# Reading a Nanobody Interface on an Acylphosphatase

A methionine sat on a helix between two arginines, offering a greasy patch with a positive charge on either side. This site belonged to the target, an acylphosphatase from Chlamydiia, and the binder was a 126-residue nanobody.

Target sequence: MSDFEFKNIKLELHVIVWGRVQGVGFRMAARHYALKYNLVGSVQNLEDGNVEIFAQGSRQELEKFIQDIKDHFNHGYIARMDTKYSKPTHAFHQFMILS

Starting nanobody: QVQLQESGGGLVQAGGSLRLSCAASGGTSSIYLMAWFRQAPGKAREFAAGIVRSDGYTDYEDSVKGRFTISRDNAKNTMYLQMNSLKPEDTAVYYCAAFLPLGGPGFYGADRANYWGKGTQVTVSS

All structures were modelled, and every verdict on binding was a prediction from them, never a measurement. Numbering ran sequentially along each chain, without an antibody scheme. Each mutant carried substitutions in the nanobody and was compared with the incumbent, the best design up to then.

## Mutant 1

The pair p.Gly50Lys/p.Leu102Gln was predicted to weaken binding greatly, leaving no reliable pose. Gly50 in CDR2 had grazed target Met28, and Leu102 in CDR3 had grazed target His32. A long, positive lysine may have been hard to fit near the target's arginines, but neither substitution was tested alone.

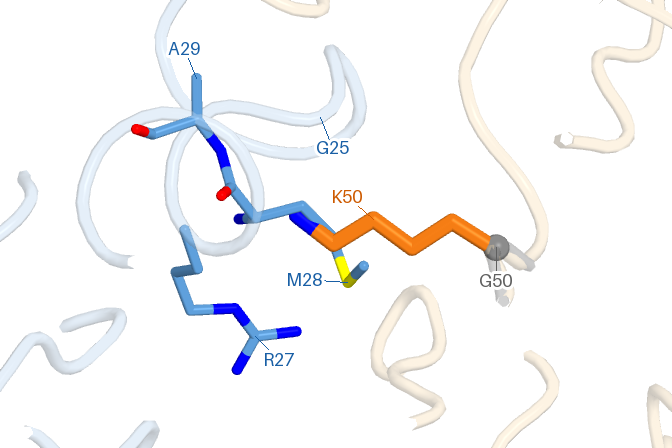
p.Gly50Lys on the earlier pose near target Arg27 and Met28, with the old residue gray, the new orange and the target blue. Each close-up shows one of several predicted models, with close polar atoms joined by dashes; the text follows the consensus of the predictions, so the two can differ.

## Mutant 2

With p.Val52Phe/p.Phe99Tyr, predicted binding strengthened greatly, and this mutant became the incumbent. Val52 in CDR2 had scarcely reached target Met28 and Arg31, whereas phenylalanine packed against both and against His32. Position 99 in CDR3 made no steady contact before or after, so the larger ring at 52 was the likelier cause. The gain came although binder Asp62 lost its salt bridge to target Arg27, and binder Asp111 its hydrogen bond to target Tyr77.

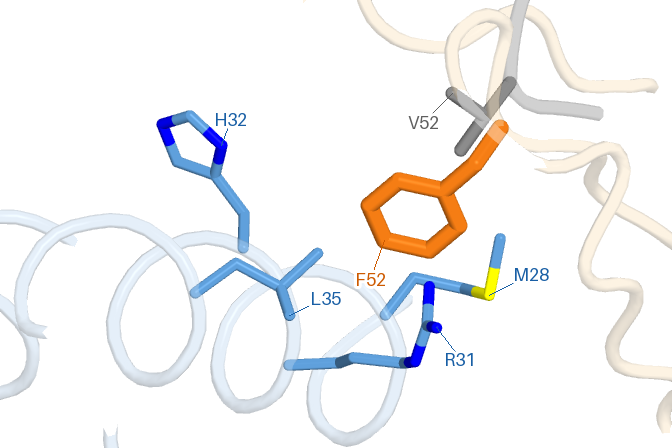
p.Val52Phe beside target Met28, Arg31, His32 and Leu35.

## Mutant 3

Combining p.Tyr32Ser/p.Tyr57His was predicted to weaken binding. In CDR1, Ser32 traded packing on target His32 for a hydrogen bond. In CDR2, His57 kept tyrosine's packing on target Arg31 and Ile97 and added Met96, but lost the hydrogen bond to the Ile97 backbone. New contacts elsewhere apparently did not compensate.

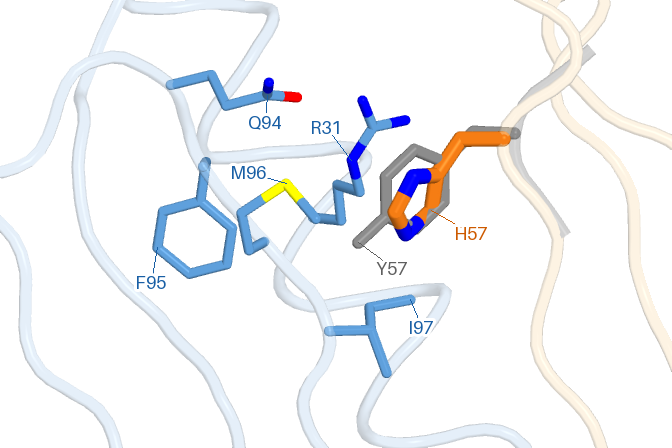
p.Tyr57His beside target Arg31, Met96 and Ile97.

## Mutant 4

The substitutions p.Asp59Asn/p.Phe107Trp sharply weakened predicted binding, and no dependable complex emerged. Asp59 in CDR2 had formed a salt bridge with target Arg27 while packing on Met28 and Ile97. Asparagine offered similar size without the charge. Phe107 in CDR3 had no steady target contact, although a bulkier tryptophan could have disturbed the loop.

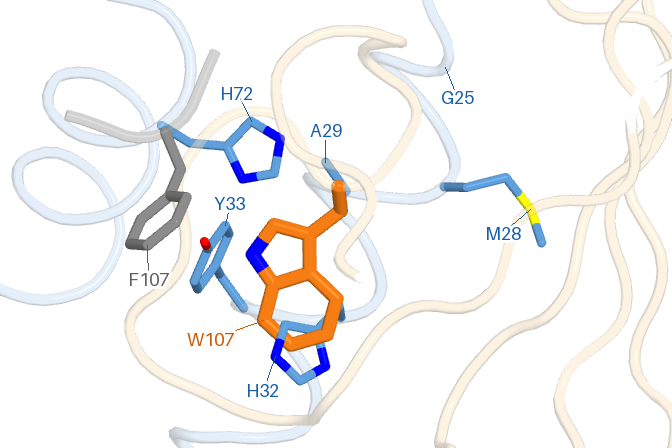
p.Phe107Trp on the earlier pose near target Met28, His32 and His72.

## Mutant 5

For p.Phe52Leu/p.Arg112Asn, the prediction was weaker binding. Leu52 retained target Met28 and Arg31 but lost His32. In CDR3, Arg112 had packed on target His72; in a shifted pose, Asn112 contacted Val24, His72, Phe73 and Tyr77. Meanwhile, the backbone of binder Tyr60 lost its hydrogen bond to target Arg27. The new contacts seemingly could not repay these losses.

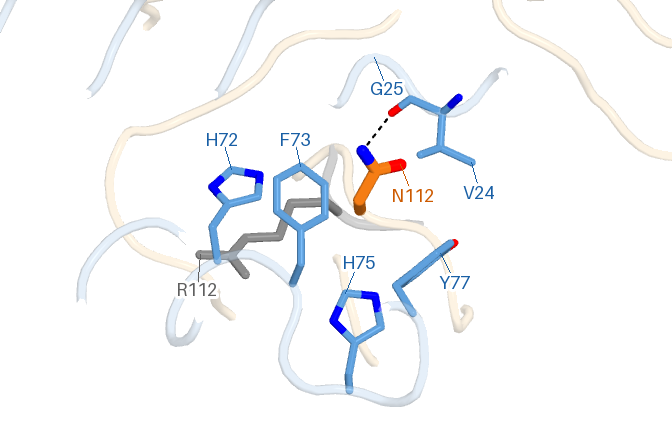
p.Arg112Asn near target Val24, His72, Phe73 and Tyr77, with the old binder laid onto the new pose.

## Mutant 6

Introducing p.Ile51Leu/p.Asp55Ser into CDR2 was predicted to weaken binding severely, with no credible pose. Ile51 had only brushed target Met28, but Asp55 had formed a salt bridge with target Arg31. Losing that charge pair was a plausible cause, though leucine could also have unsettled the loop.

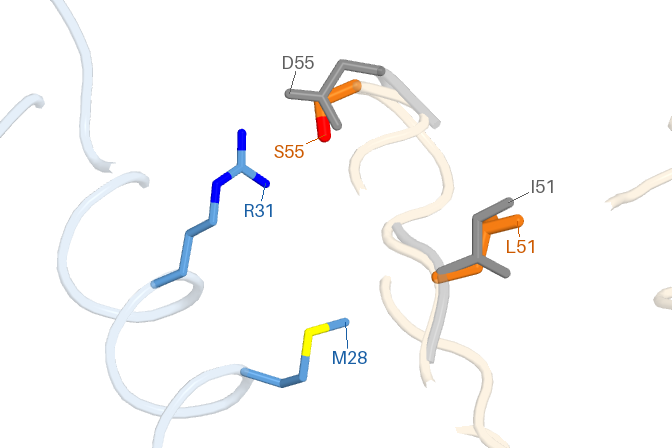
p.Ile51Leu/p.Asp55Ser on the earlier pose beside target Met28 and Arg31.

## Mutant 7

Predicted binding became far weaker with p.Tyr57Phe/p.Tyr108Arg, and the pose was uncertain. Phe57 lacked the hydroxyl that presumably bonded to the target Ile97 backbone. In CDR3, arginine replaced a ring that had packed on target His75. Either change could have been responsible.

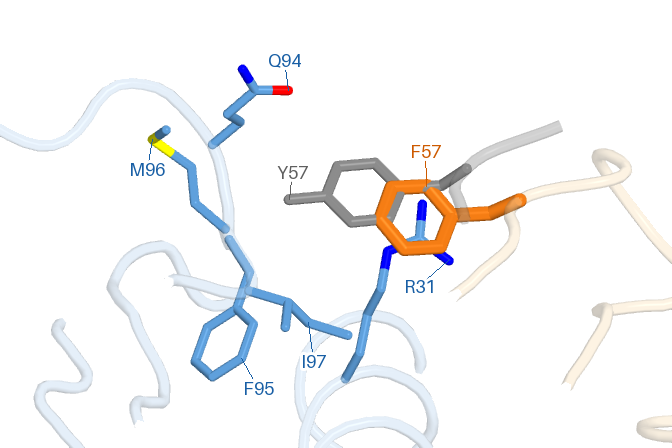
p.Tyr57Phe beside target Arg31, Met96 and Ile97.

## Mutant 8

The pair p.Asp59Val/p.Gly109Leu was predicted to weaken binding drastically and yielded no trustworthy pose. Valine could not pair with target Arg27 as aspartate had. Gly109 in CDR3 had lightly touched target His72, Phe73 and Tyr77, where leucine may have lacked room or restricted the backbone.

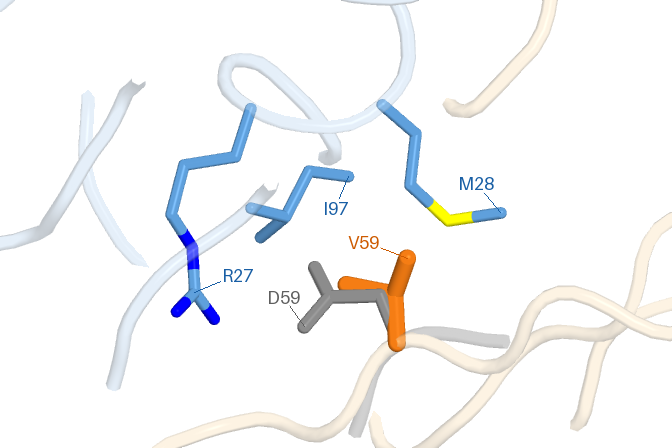
p.Asp59Val beside target Arg27, Met28 and Ile97.

## Mutant 9

Together, p.Leu33Ile/p.Tyr108Phe strengthened predicted binding and gave a new incumbent. Ile33 in CDR1 packed on target Met28 just as leucine had. Phe108 gave up tyrosine's packing on target His75 and merely grazed His72, while binder framework residue Phe37 gained packing on target Val24. The nanobody may have seated better, but the contacts did not single out either substitution.

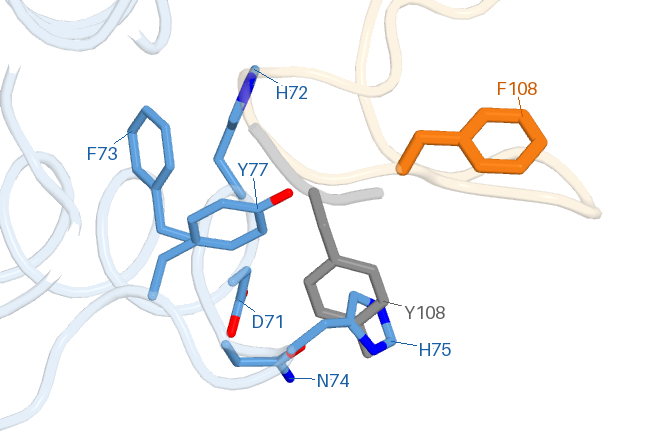
p.Tyr108Phe near target His72, Asn74 and His75.

## Mutant 10

With p.Asp59Leu/p.Phe107Leu, binding was predicted to weaken greatly, and no pose was convincing. Phe107 had again lacked steady contact. Asparagine, valine and leucine at 59 had now all accompanied the same outcome, suggesting that the charge facing target Arg27 mattered, although each came with a second substitution.

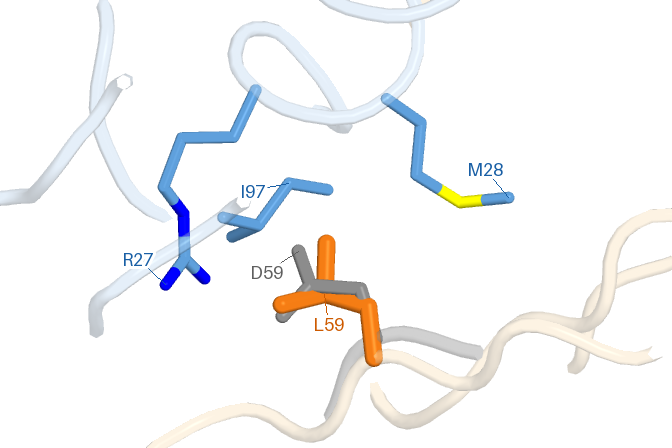
p.Asp59Leu beside target Arg27, Met28 and Ile97.

## Mutant 11

The substitutions p.Tyr32Leu/p.Tyr99Ser left predicted binding essentially unchanged, so the incumbent stayed. Leu32 only skimmed target His32, where tyrosine had packed. Ser99 lost the packing on target His72 that Tyr99 had by then acquired. Both aromatic contacts therefore appeared dispensable in this background.

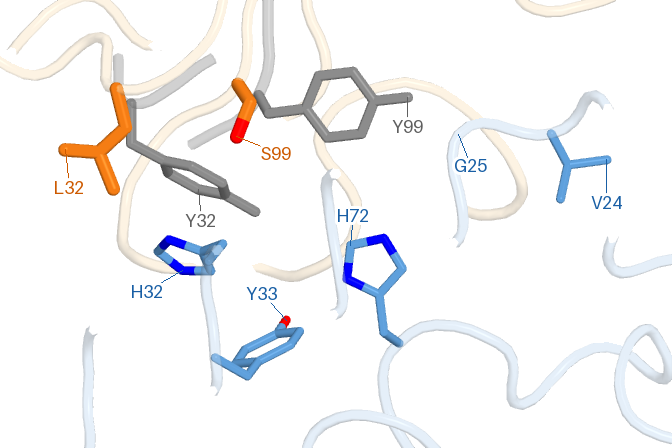
p.Tyr32Leu/p.Tyr99Ser near target His32 and His72.

## Mutant 12

A large weakening of binding was predicted for p.Phe52Thr/p.Gly109Leu, which found no reliable pose. Phe52 had covered target Met28, Arg31, His32 and Leu35, a span too wide for threonine. Gly109 had just touched target His72. Because leucine there had also featured in mutant 8, the loss could not be assigned to position 52 alone.

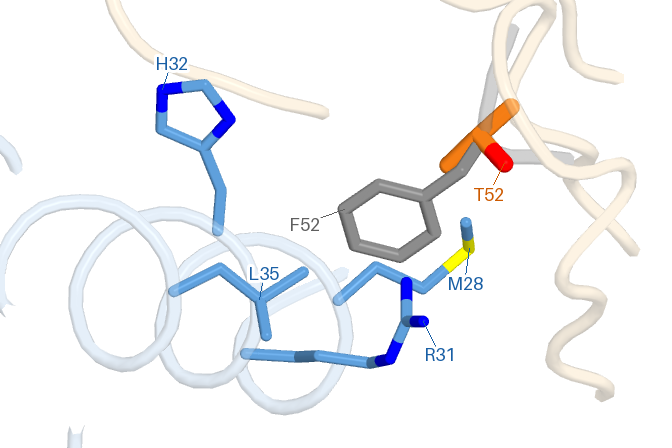
p.Phe52Thr beside target Met28, Arg31, His32 and Leu35.

## Mutant 13

The combination p.Tyr57Met/p.Phe107Leu was predicted to weaken binding. Met57 kept target Arg31 but lost both the packing and the hydrogen bond at Ile97. Binder Phe37 and Tyr99 also lost their packing. Leu107, like phenylalanine, made no steady contact, and the survival of a pose here pointed toward position 59 as the main problem in mutant 10.

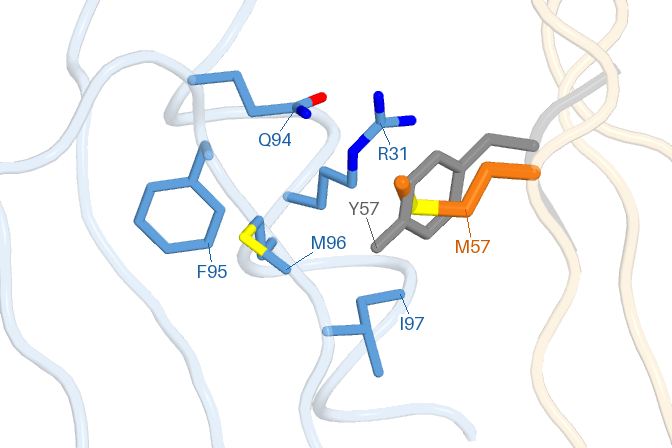
p.Tyr57Met beside target Arg31, Met96 and Ile97.

## Mutant 14

In CDR3, p.Leu102Arg/p.Ala110Glu was predicted to strengthen binding, and both substitutions entered the incumbent. Leu102 had packed on target Tyr33 and Asp68, whereas arginine lightly touched Tyr33, Asp71 and His72. Glu110 grazed target His72, as alanine had, and also Asn74. Charged side chains may have suited this polar edge, but no new salt bridge appeared, and the contacts left the gain unexplained.

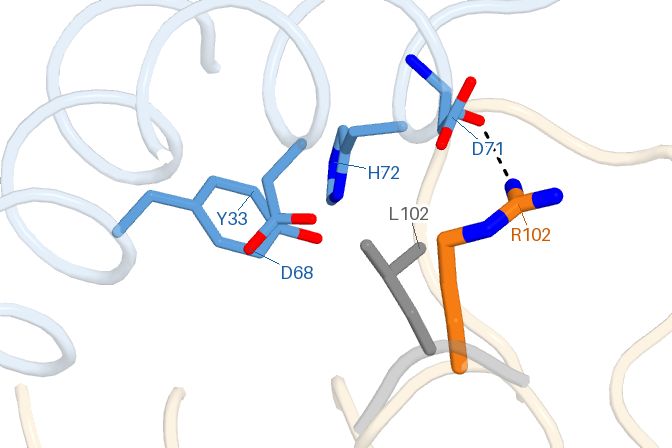
p.Leu102Arg near target Tyr33, Asp68, Asp71 and His72.

## Mutant 15

Pairing p.Tyr57Met/p.Gly109Asp weakened predicted binding severely and left the pose unresolved. Tyr57 had held target Arg31 and Ile97, while the Gly109 backbone had hydrogen-bonded to target Asn74. Methionine at 57 had permitted a pose in mutant 13, so replacing glycine probably added to the damage.

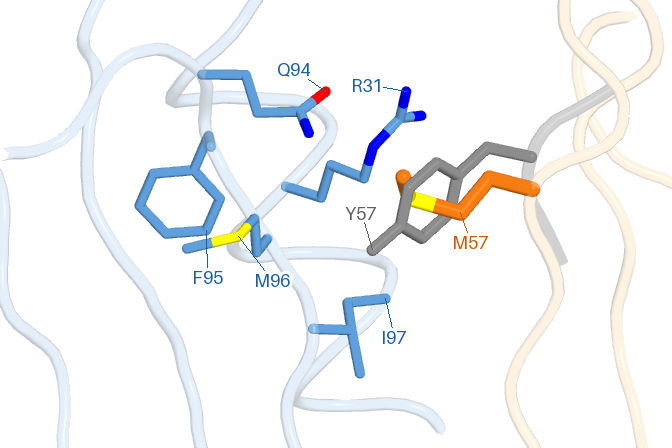
p.Tyr57Met shown against target Arg31, Met96 and Ile97.

## Mutant 16

The pair p.Tyr32Ile/p.Tyr57Asp was predicted to weaken binding. Ile32 preserved packing on target His32. Asp57 gained a salt bridge with target Arg31 but abandoned Ile97, and binder Arg112 picked up target Tyr77. An extra charge pair apparently could not replace tyrosine's reach from helix to strand.

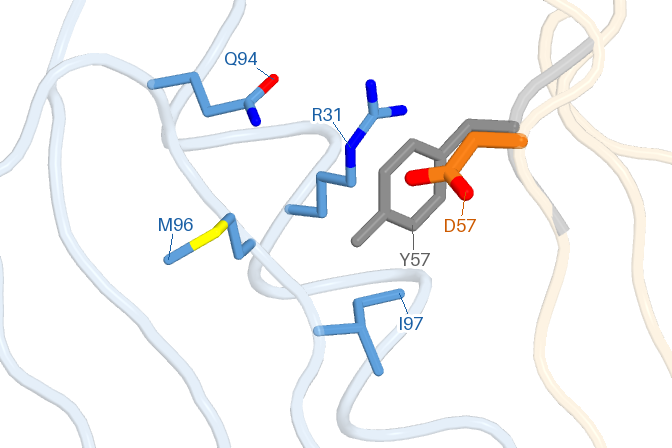
p.Tyr57Asp beside target Arg31, Met96 and Ile97.

## Mutant 17

For p.Ile33Tyr/p.Asp111Glu, predicted binding was far weaker, with no dependable pose. Ile33 had packed on target Met28, where tyrosine may have been too bulky. Asp111 in CDR3 had bonded to target His72 through its own backbone, so any harm from the longer glutamate may have come through loop shape.

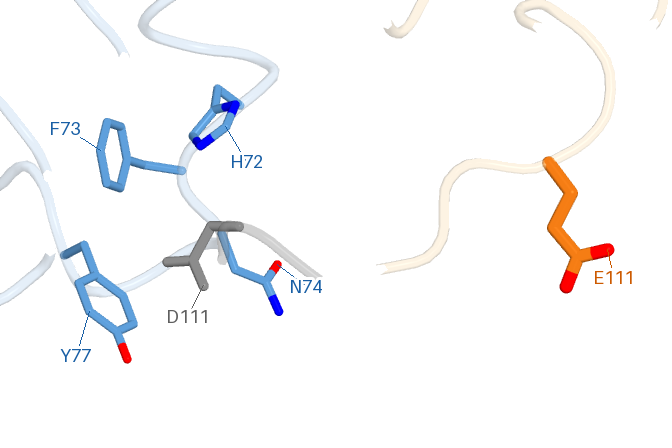
p.Asp111Glu on the earlier pose near target His72, Asn74 and Tyr77.

## What the target wanted

Mutant 14 was the best design overall, carrying p.Leu33Ile/p.Val52Phe/p.Phe99Tyr/p.Leu102Arg/p.Tyr108Phe/p.Ala110Glu. Its interface was modelled with confidence, and it was predicted to bind far more strongly than the starting nanobody.

Final nanobody: QVQLQESGGGLVQAGGSLRLSCAASGGTSSIYIMAWFRQAPGKAREFAAGIFRSDGYTDYEDSVKGRFTISRDNAKNTMYLQMNSLKPEDTAVYYCAAYLPRGGPGFFGEDRANYWGKGTQVTVSS

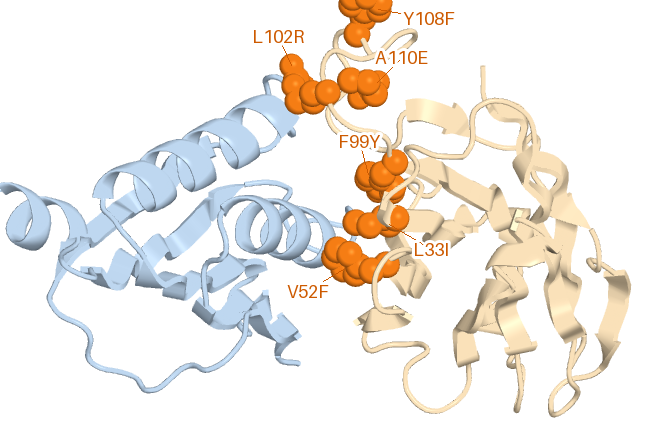
The final complex, with the target pale blue, the binder pale orange and side chains differing from the start as orange spheres.

The predictions favored hydrophobic cover around target Met28, with an aromatic ring at binder position 52 and an aliphatic side chain at 33. They favored acidic partners for the flanking arginines: binder Asp59 for target Arg27, and binder Asp55 for target Arg31. Position 57 did best as tyrosine, bridging target Arg31 and the Ile97 backbone. Framework residues Phe37 and Phe47, never varied, covered the target loop around Val24.

In CDR3, the predictions favored keeping Gly109, whose backbone bonded to target Asn74, and accepted charge at 102 and 110. Binder positions 32 and 99 appeared forgiving. Although substitutions always came in pairs, the patterns to avoid were neutralizing Asp55 or Asp59, shrinking Phe52, replacing Tyr57, and adding bulk at binder positions 33, 50 or 109.